Q: What is the starting design, and how does it sit? The target is halocyanin from Halobacteriales, possibly one domain of it, and the binder is a nanobody, each numbered sequentially along its chain.

Target: MSASGFLPYRVETKVGETLRFVNTNSRLHTVTAYQDRIPEDADYFASGGFETEKEARDAWVKRLGGALGTGETFEYTFSVAGTYHYFCVPHEIGGMVGIIEVRD

Starting nanobody: QVQLQESGGGLVQAGGSLRLSCKASGIISSLNYLTWYRQAPGKERELVALITNGGPTYTVDSVKGRFTISRDNVQNTVYLEMNNLKPEDTAVYYCNAEDLRLLRDYWGQGTQVTVSS

The predicted pose of the binder on its target:
Amino acid sequence: MSASGFLPYRVETKVGETLRFVNTNSRLHTVTAYQDRIPEDADYFASGGFETEKEARDAWVKRLGGALGTGETFEYTFSVAGTYHYFCVPHEIGGMVGIIEVRD
Amino acid sequence: QVQLQESGGGLVQAGGSLRLSCKASGIISSLNYLTWYRQAPGKERELVALITNGGPTYTVDSVKGRFTISRDNVQNTVYLEMNNLKPEDTAVYYCNAEDLRLLRDYWGQGTQVTVSS
Repeated sequence: MSASGFLPYRVETKVGETLRFVNTNSRLHTVTAYQDRIPEDADYFASGGFETEKEARDAWVKRLGGALGTGETFEYTFSVAGTYHYFCVPHEIGGMVGIIEVRD
Repeated sequence: QVQLQESGGGLVQAGGSLRLSCKASGIISSLNYLTWYRQAPGKERELVALITNGGPTYTVDSVKGRFTISRDNVQNTVYLEMNNLKPEDTAVYYCNAEDLRLLRDYWGQGTQVTVSS
């Protein structure tokens, strides 16, 4: 096994609350939204601050952009209710994906 | 199946240099990520440097500018060039390879680096 999964796989939160994603292992990870699997009017989010999924994936490929090392964090506050699907760029193929349910 | 063997460790005075090698029993150009980790006594293992099969590298801040990861796909070997060594670099250094297509990773046995003040 080469990568940790997101724990918990499914997280519930409310509009206006901040989630903190923490890398708890020694491998590099990203937090990267699937752009076509977030609410229609939601802003895109990714570790590294990219505005599109293509930018996030390209940054990883070109310079390992968005990387979170051990103990590093990414924080995000959700302003739109709905279901958000996200992944880790390098470990997506191994199933490192997660779901955030944001309620009003 | 890939086996990894580190070499090049040893005792060196502060300010000195070492080059670690990690020889693979298989073709490394097909492995997605090649990584050097280290583990000092009483500490958790930490990533030091990573190189992708496409060439980009990542180096942690504590060794940036002093350590360089590289690879030779013909000889199936990964290198860690360590310059301006400090006592806090003392650790066992491990080579790791990730093969994301097979969902496997491989570890070497480690090589000791000791930096005297």

A: Every structure here, and every gain, loss or lack of change, is computed rather than measured. In CDR1, Tyr33 hydrogen-bonds to target Trp60 and rests against it and Pro90. In CDR2, Thr52 meets target Leu64, Pro56 meets Lys62, and Tyr58 covers Leu28 and Ala67. In CDR3, Glu98 and Asp105 form salt bridges with target Arg27, Glu98 hydrogen-bonds to His91, and Leu103 touches Ile93. Framework Tyr37 and Leu47 lie against target Ser26 and Leu28.

Q: How does N53S+P56A+R104E change binding?

A: It leaves predicted binding about as is. Binder positions 53 and 104 make no lasting contact before or after, while Ala56 trades target Lys62 for Leu64, apparently an even exchange. The starting design remains the parent, on which the next round builds.

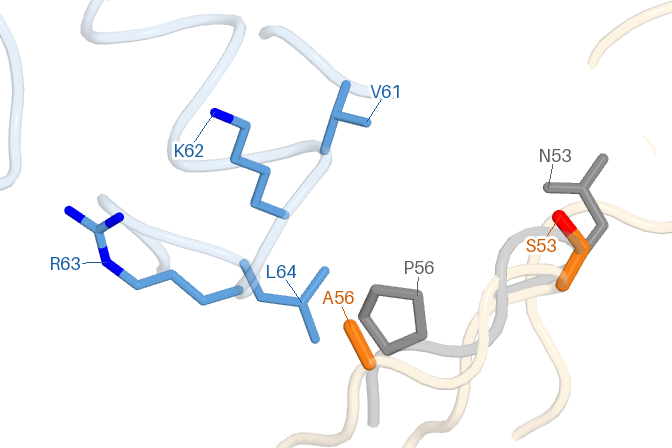
P56A and N53S near target Lys62 and Leu64, with old side chains gray, new ones orange and target residues blue. Throughout, dashed lines are the polar contacts of just the one model drawn; the text counts only contacts that most of the models share.

Q: Is T52S+G54I+P56A expected to enhance or reduce affinity?

A: It is expected to enhance it greatly, and becomes the parent. Ser52 gives up target Leu64, but binder Leu50 now reaches it, and Ala56 moves from Lys62 to Arg63 and Leu64. Ile54 meets target Val61, where glycine offered no side chain. That hydrophobic pairing plausibly helps, though no substitution is isolated.

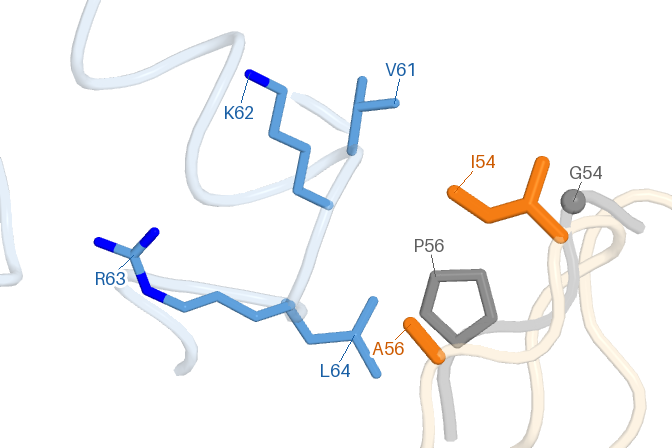
P56A and G54I beside target Val61, Arg63 and Leu64.

Q: Would T57I+L103Y+D105E count as affinity-maturing?

A: No, predicted affinity falls. Position 57 still only grazes target Leu64, Tyr103 keeps Ile93 and adds Gly94, and Glu105 retains the Arg27 salt bridge. These contacts do not explain the loss.

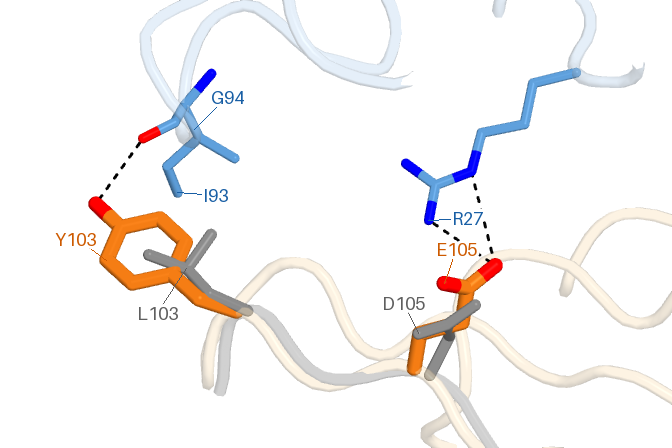
L103Y and D105E with target Arg27, Ile93 and Gly94.

Q: What does L50Y+Y58K+L100V do to binding?

A: It sharply erodes predicted binding, leaving no reliable placement of the nanobody. In the parent, Leu50 contacts target Leu64, Tyr58 covers Leu28 and Ala67, and Leu100 in CDR3 meets Pro90 and Ile93. These surfaces are nonpolar, so a charged lysine or a resized side chain may suit them poorly.

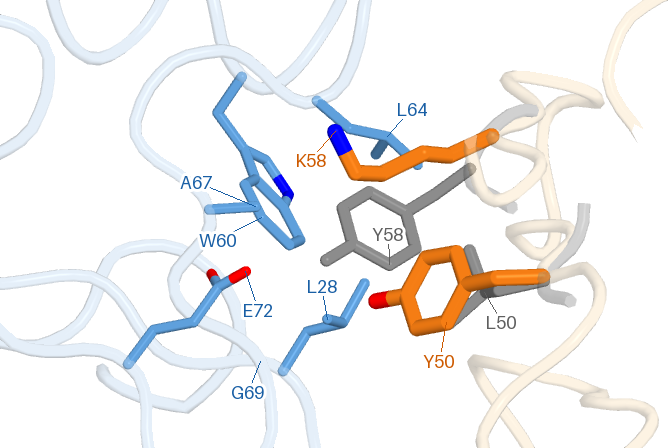
Y58K and L50Y near target Leu28, Leu64 and Ala67.

Q: Should L50Y+T57A+L100I raise or lower affinity?

A: It is expected to lower it greatly, and the binder shifts. Tyr50 spans target Leu28, Leu64 and Ala67, Ala57 leaves Leu64, and Ile100 keeps only Pro90. Binder Tyr37 gains a hydrogen bond to the target's Ser26 backbone and Glu98 rests against Arg27, but Leu47 loses Leu28, Tyr58 loses Ala67 and Leu103 loses Ile93. The larger ring at 50 may displace its neighbours.

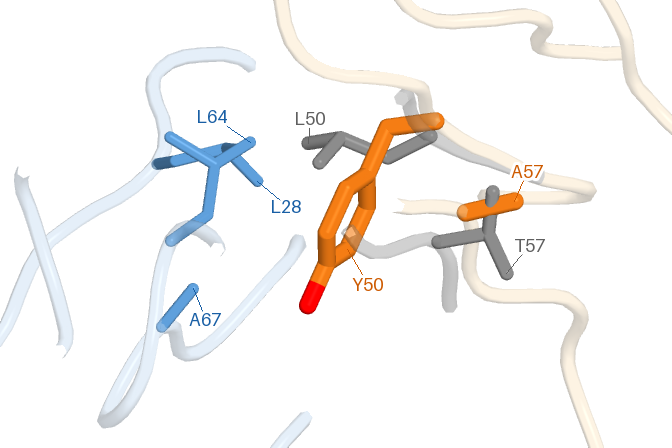
L50Y and T57A near target Leu28, Leu64 and Ala67, with the old binder laid onto the new pose.

Q: Would N32D+L103E+D105E mature affinity?

A: No, it is predicted to erode it. Position 32 in CDR1 stays out of contact, and Glu105 still pairs with target Arg27. Glu103 merely brushes target Ile93 and Gly94, and a carboxylate is probably a poor substitute for leucine there. However, D105E appears in both weaker variants at 103, so it could contribute.

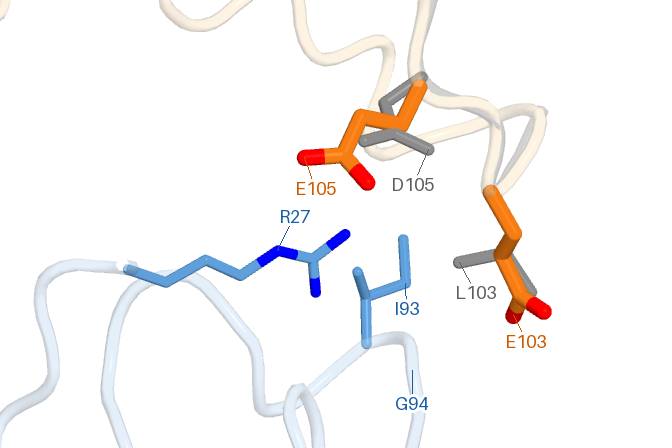
L103E and D105E with target Arg27, Ile93 and Gly94.

Q: How does L50G+Y58H+D105N affect binding?

A: Predicted binding drops steeply, and the docking becomes uncertain. Glycine removes the side chain that met target Leu64, histidine offers a smaller, more polar ring to Leu28 and Ala67, and asparagine lacks the charge that paired with Arg27. Any of these could matter.

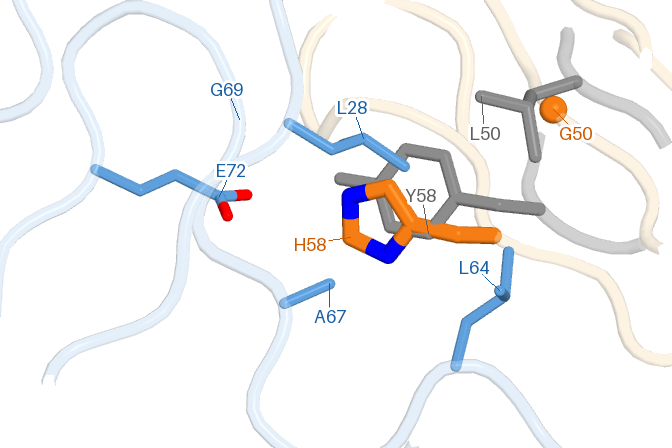
Y58H and L50G near target Leu28, Leu64 and Ala67.

Q: Is A56F+E98Q+L100A likely to enhance or reduce affinity?

A: A large reduction is expected, with no dependable binding geometry. Phenylalanine may crowd the space Ala56 occupies by target Arg63 and Leu64. Glutamine cannot reproduce Glu98's salt bridge to target Arg27, and alanine has less reach than Leu100 toward Pro90 and Ile93.

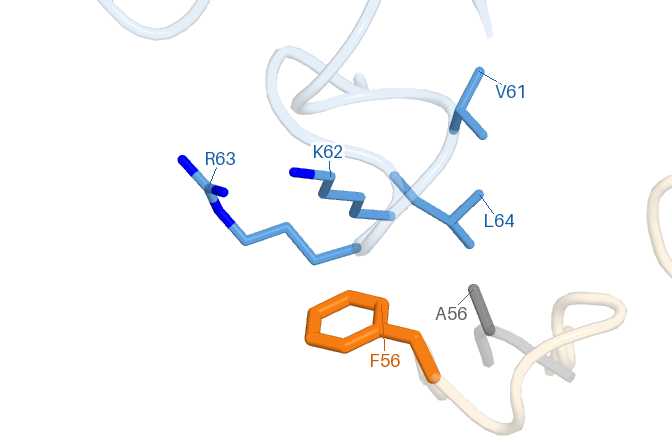
A56F beside target Arg63 and Leu64.

Q: Would Y33N+S52T+I54R be considered affinity-maturing?

A: No, predicted affinity falls sharply, and the complex is poorly defined. Asparagine lacks the ring that Tyr33 sets against target Trp60 and Pro90, and arginine replaces Ile54's nonpolar match for Val61 with a charge. Ser52 has no stable contact, and threonine simply restores the starting residue, so the other two seem likelier causes.

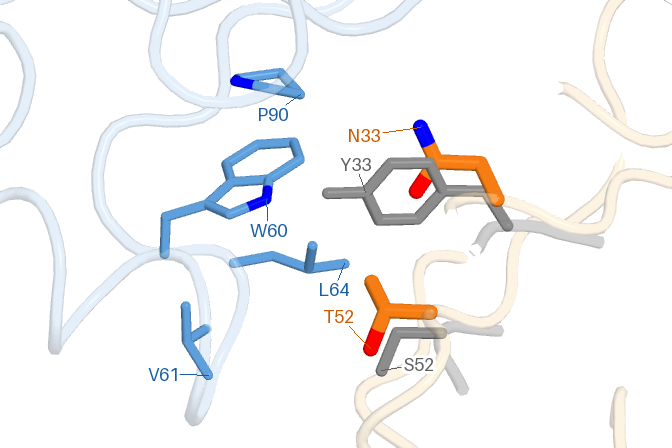
Y33N and S52T near target Trp60, Leu64 and Pro90.

Q: How does A56Y+L100Y+L103I change binding?

A: It greatly weakens predicted binding, and no convincing arrangement emerges. Tyrosines replace Ala56, by target Arg63 and Leu64, and Leu100, by Pro90 and Ile93, perhaps overfilling both places. Isoleucine also alters the branching of Leu103, which faces target Ile93.

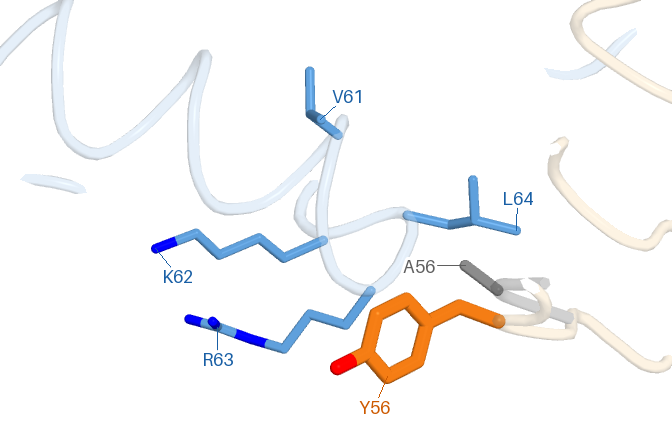
A56Y beside target Arg63 and Leu64.

Q: Is Y33D+E98D+D105W expected to be enhancing or reducing?

A: Strongly reducing, in the prediction, with the binder's position unresolved. Asp33 lacks the aromatic surface for target Trp60 and Pro90. Asp98 keeps its charge but may be too short to reach target Arg27 and His91, while Trp105 cannot form the other salt bridge to Arg27.

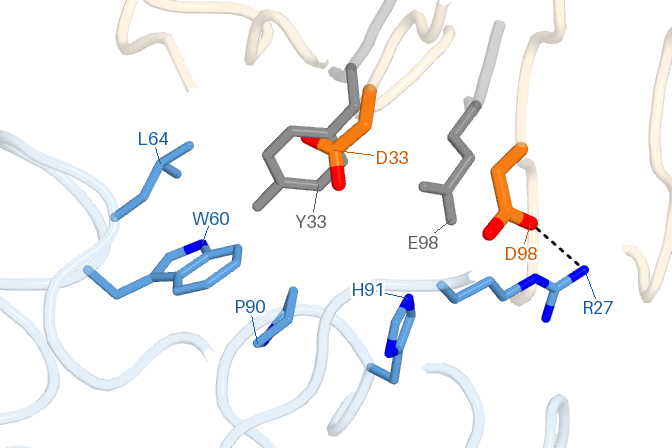
E98D and Y33D with target Arg27, Trp60, Pro90 and His91.

Q: Would L31I+D99L+R104E mature affinity?

A: Yes, predicted affinity rises, and this becomes the parent. None of these positions, 31 in CDR1 or 99 and 104 in CDR3, holds a contact before or after, so direct interactions do not explain it. An effect on loop shape is possible. In this parent, Leu100 contacts target Pro90, and Arg101 lies against Ile93.

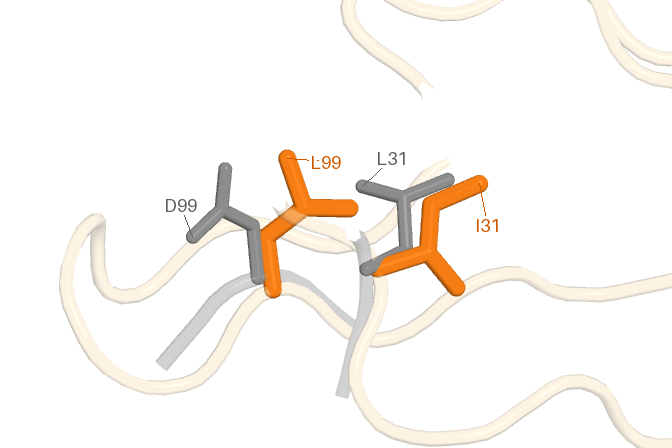
L31I and D99L, with no target residue close enough to be drawn.

Q: What does Y33F+I54R+A56P do to binding?

A: Predicted binding suffers badly, with no trustworthy fit. Phe33 keeps the ring but lacks the hydroxyl, a likely hydrogen-bond partner for target Trp60. Arginine again replaces the isoleucine facing target Val61, and proline, replacing Ala56 by Arg63 and Leu64, may constrain the altered CDR2.

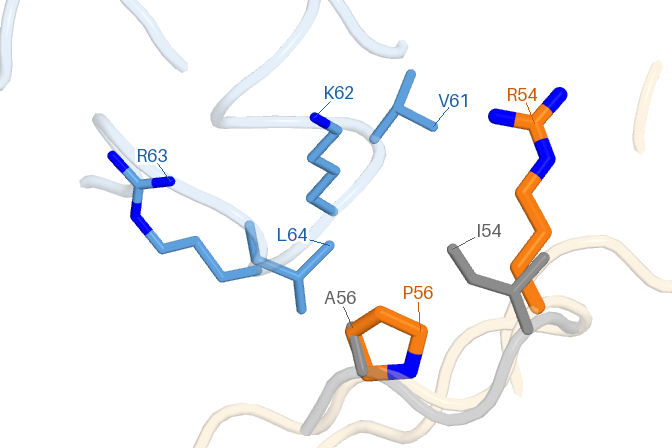
A56P and I54R near target Val61, Arg63 and Leu64.

Q: Should I54F+T57W+Y58W raise or lower affinity?

A: It is expected to lower it. Phe54 only skims target Val61, Trp57 brushes Arg63 as well as Leu64, and Trp58 keeps Leu28 but exchanges Ala67 for Gly69. Binder Tyr37 gains a hydrogen bond to the target's Ser26 backbone, while Leu103 loses Ile93. The added bulk seems to bring no closer fit.

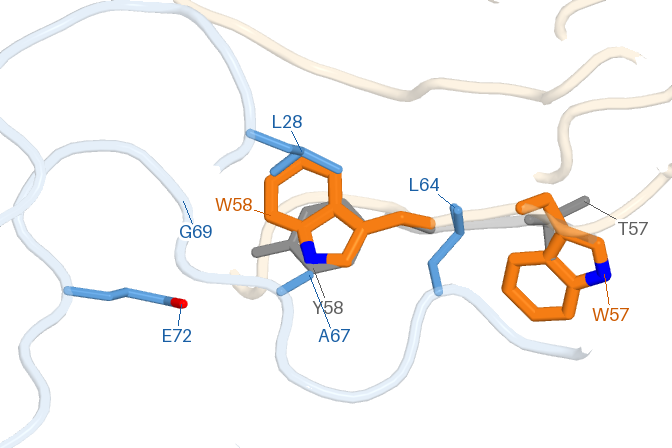
Y58W and T57W near target Leu28, Leu64, Ala67 and Gly69.

Q: Would L34I+L100V+L103E count as affinity-maturing?

A: No, the predicted loss is large. Position 34 in CDR1 stays away from the target. Val100 loses target Pro90 and only grazes Ile93, and Glu103 loses Ile93 altogether. Binder Leu102 picks up target His91, but that apparently cannot replace the two leucines' hydrophobic contacts.

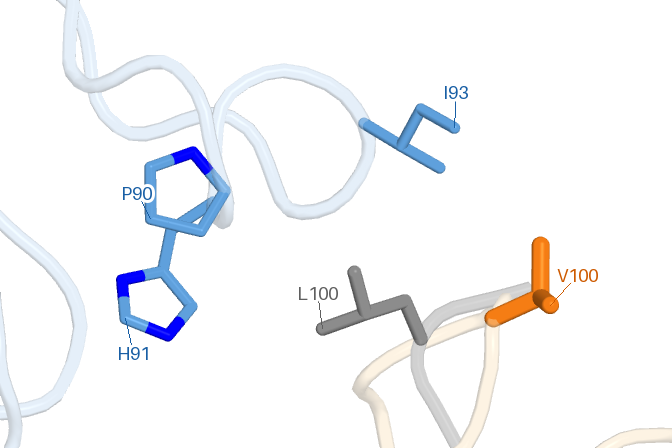
L100V near target Pro90, His91 and Ile93.

Q: How does Y33W+Y58F+L100S affect binding?

A: It severely erodes predicted binding, and the placement is unreliable. Tryptophan may be too large for Tyr33's site at target Trp60 and Pro90, and serine takes away Leu100's nonpolar surface against Pro90. Phe58 preserves the ring that faced target Leu28 and Ala67, making it chemically the mildest change.

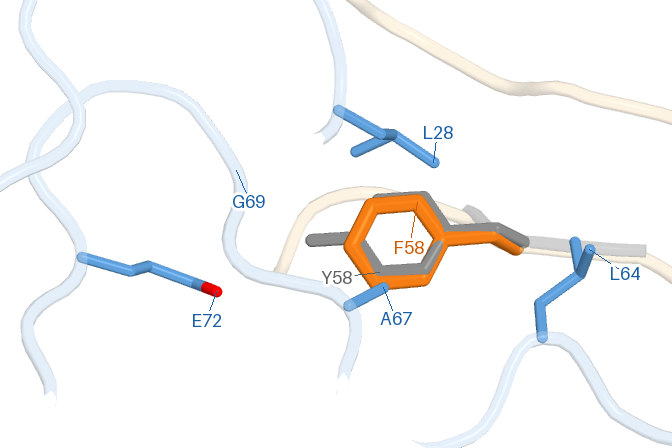
Y58F near target Leu28 and Ala67.

Q: Is Y58F+R101S+D105T expected to enhance or reduce affinity?

A: It is expected to reduce it greatly. Phe58 retains target Leu28 and Ala67, but Ser101 scarcely reaches Ile93, and Thr105 loses the Arg27 salt bridge. That points toward the CDR3 substitutions, without showing that Y58F is harmless.

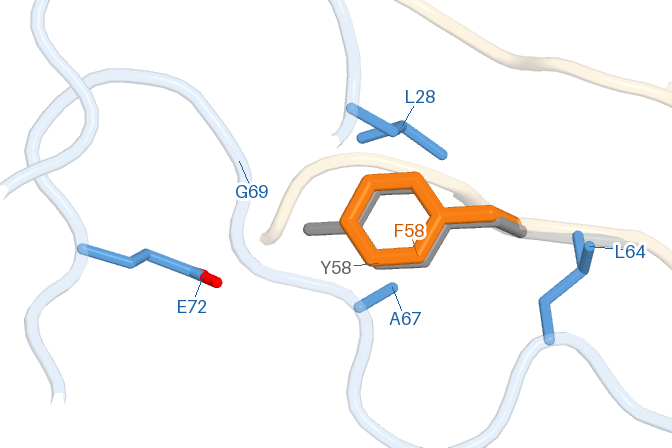
Y58F with target Leu28, Ala67 and Gly69.

Q: Would Y33Q+I54Y+R101Y mature affinity?

A: No, predicted affinity drops sharply, with no settled binding mode. Glutamine can hydrogen-bond but lacks Tyr33's flat surface for target Trp60 and Pro90. The new tyrosines may fit target Val61 and Ile93 less well than the aliphatic portions of Ile54 and Arg101.

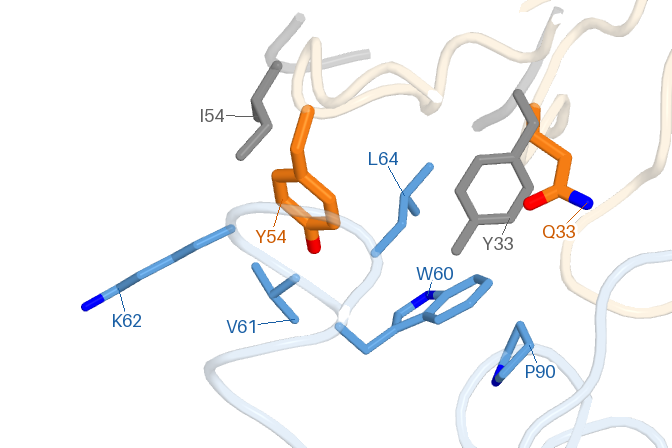
Y33Q and I54Y near target Trp60, Val61 and Pro90.

Q: Which design comes out best overall?

A: The one carrying T52S+G54I+P56A and L31I+D99L+R104E. It is predicted to bind far better than the start, with moderate confidence in the modelled interface.

Final nanobody: QVQLQESGGGLVQAGGSLRLSCKASGIISSINYLTWYRQAPGKERELVALISNIGATYTVDSVKGRFTISRDNVQNTVYLEMNNLKPEDTAVYYCNAELLRLLEDYWGQGTQVTVSS

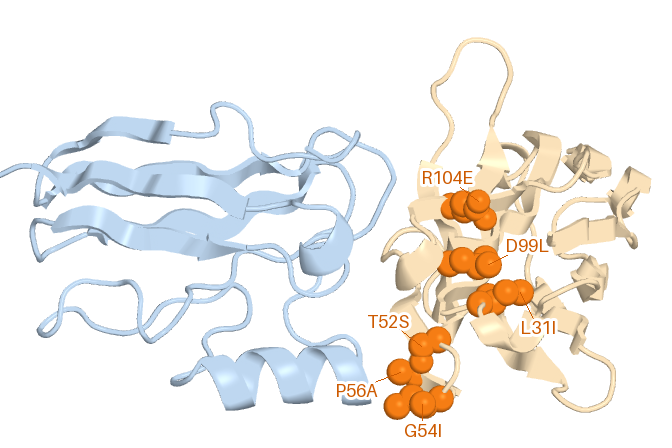
The whole final complex, with the target pale blue, the binder pale orange and side chains that differ from the start as orange spheres.

Q: What does this target want from a binder?

A: The predictions favor closely fitting hydrophobic side chains around a few polar anchors, though the grouped substitutions make each preference an inference. The anchors are Tyr33, with its ring and hydrogen bond at target Trp60, and the acidic Glu98 and Asp105 at target Arg27, with Glu98 also reaching His91.

In CDR2, they favor Leu50 against target Leu28 and Leu64, a branched Ile54 against Val61, a small Ala56 by Arg63 and Leu64, and an aromatic Tyr58 over Leu28 and Ala67. In CDR3, they favor Leu100 at target Pro90, and Leu103 and the long Arg101 at Ile93. Framework Tyr37 and Leu47 complete the surface, while binder Asp61 sits near the like-charged target Glu72, an untested possible liability.

They argue against replacing Tyr33 or Leu100, removing or resizing the acids at 98 and 105, placing charges at 54, 58 or 103, and putting bulky rings at 50, 54 or 56.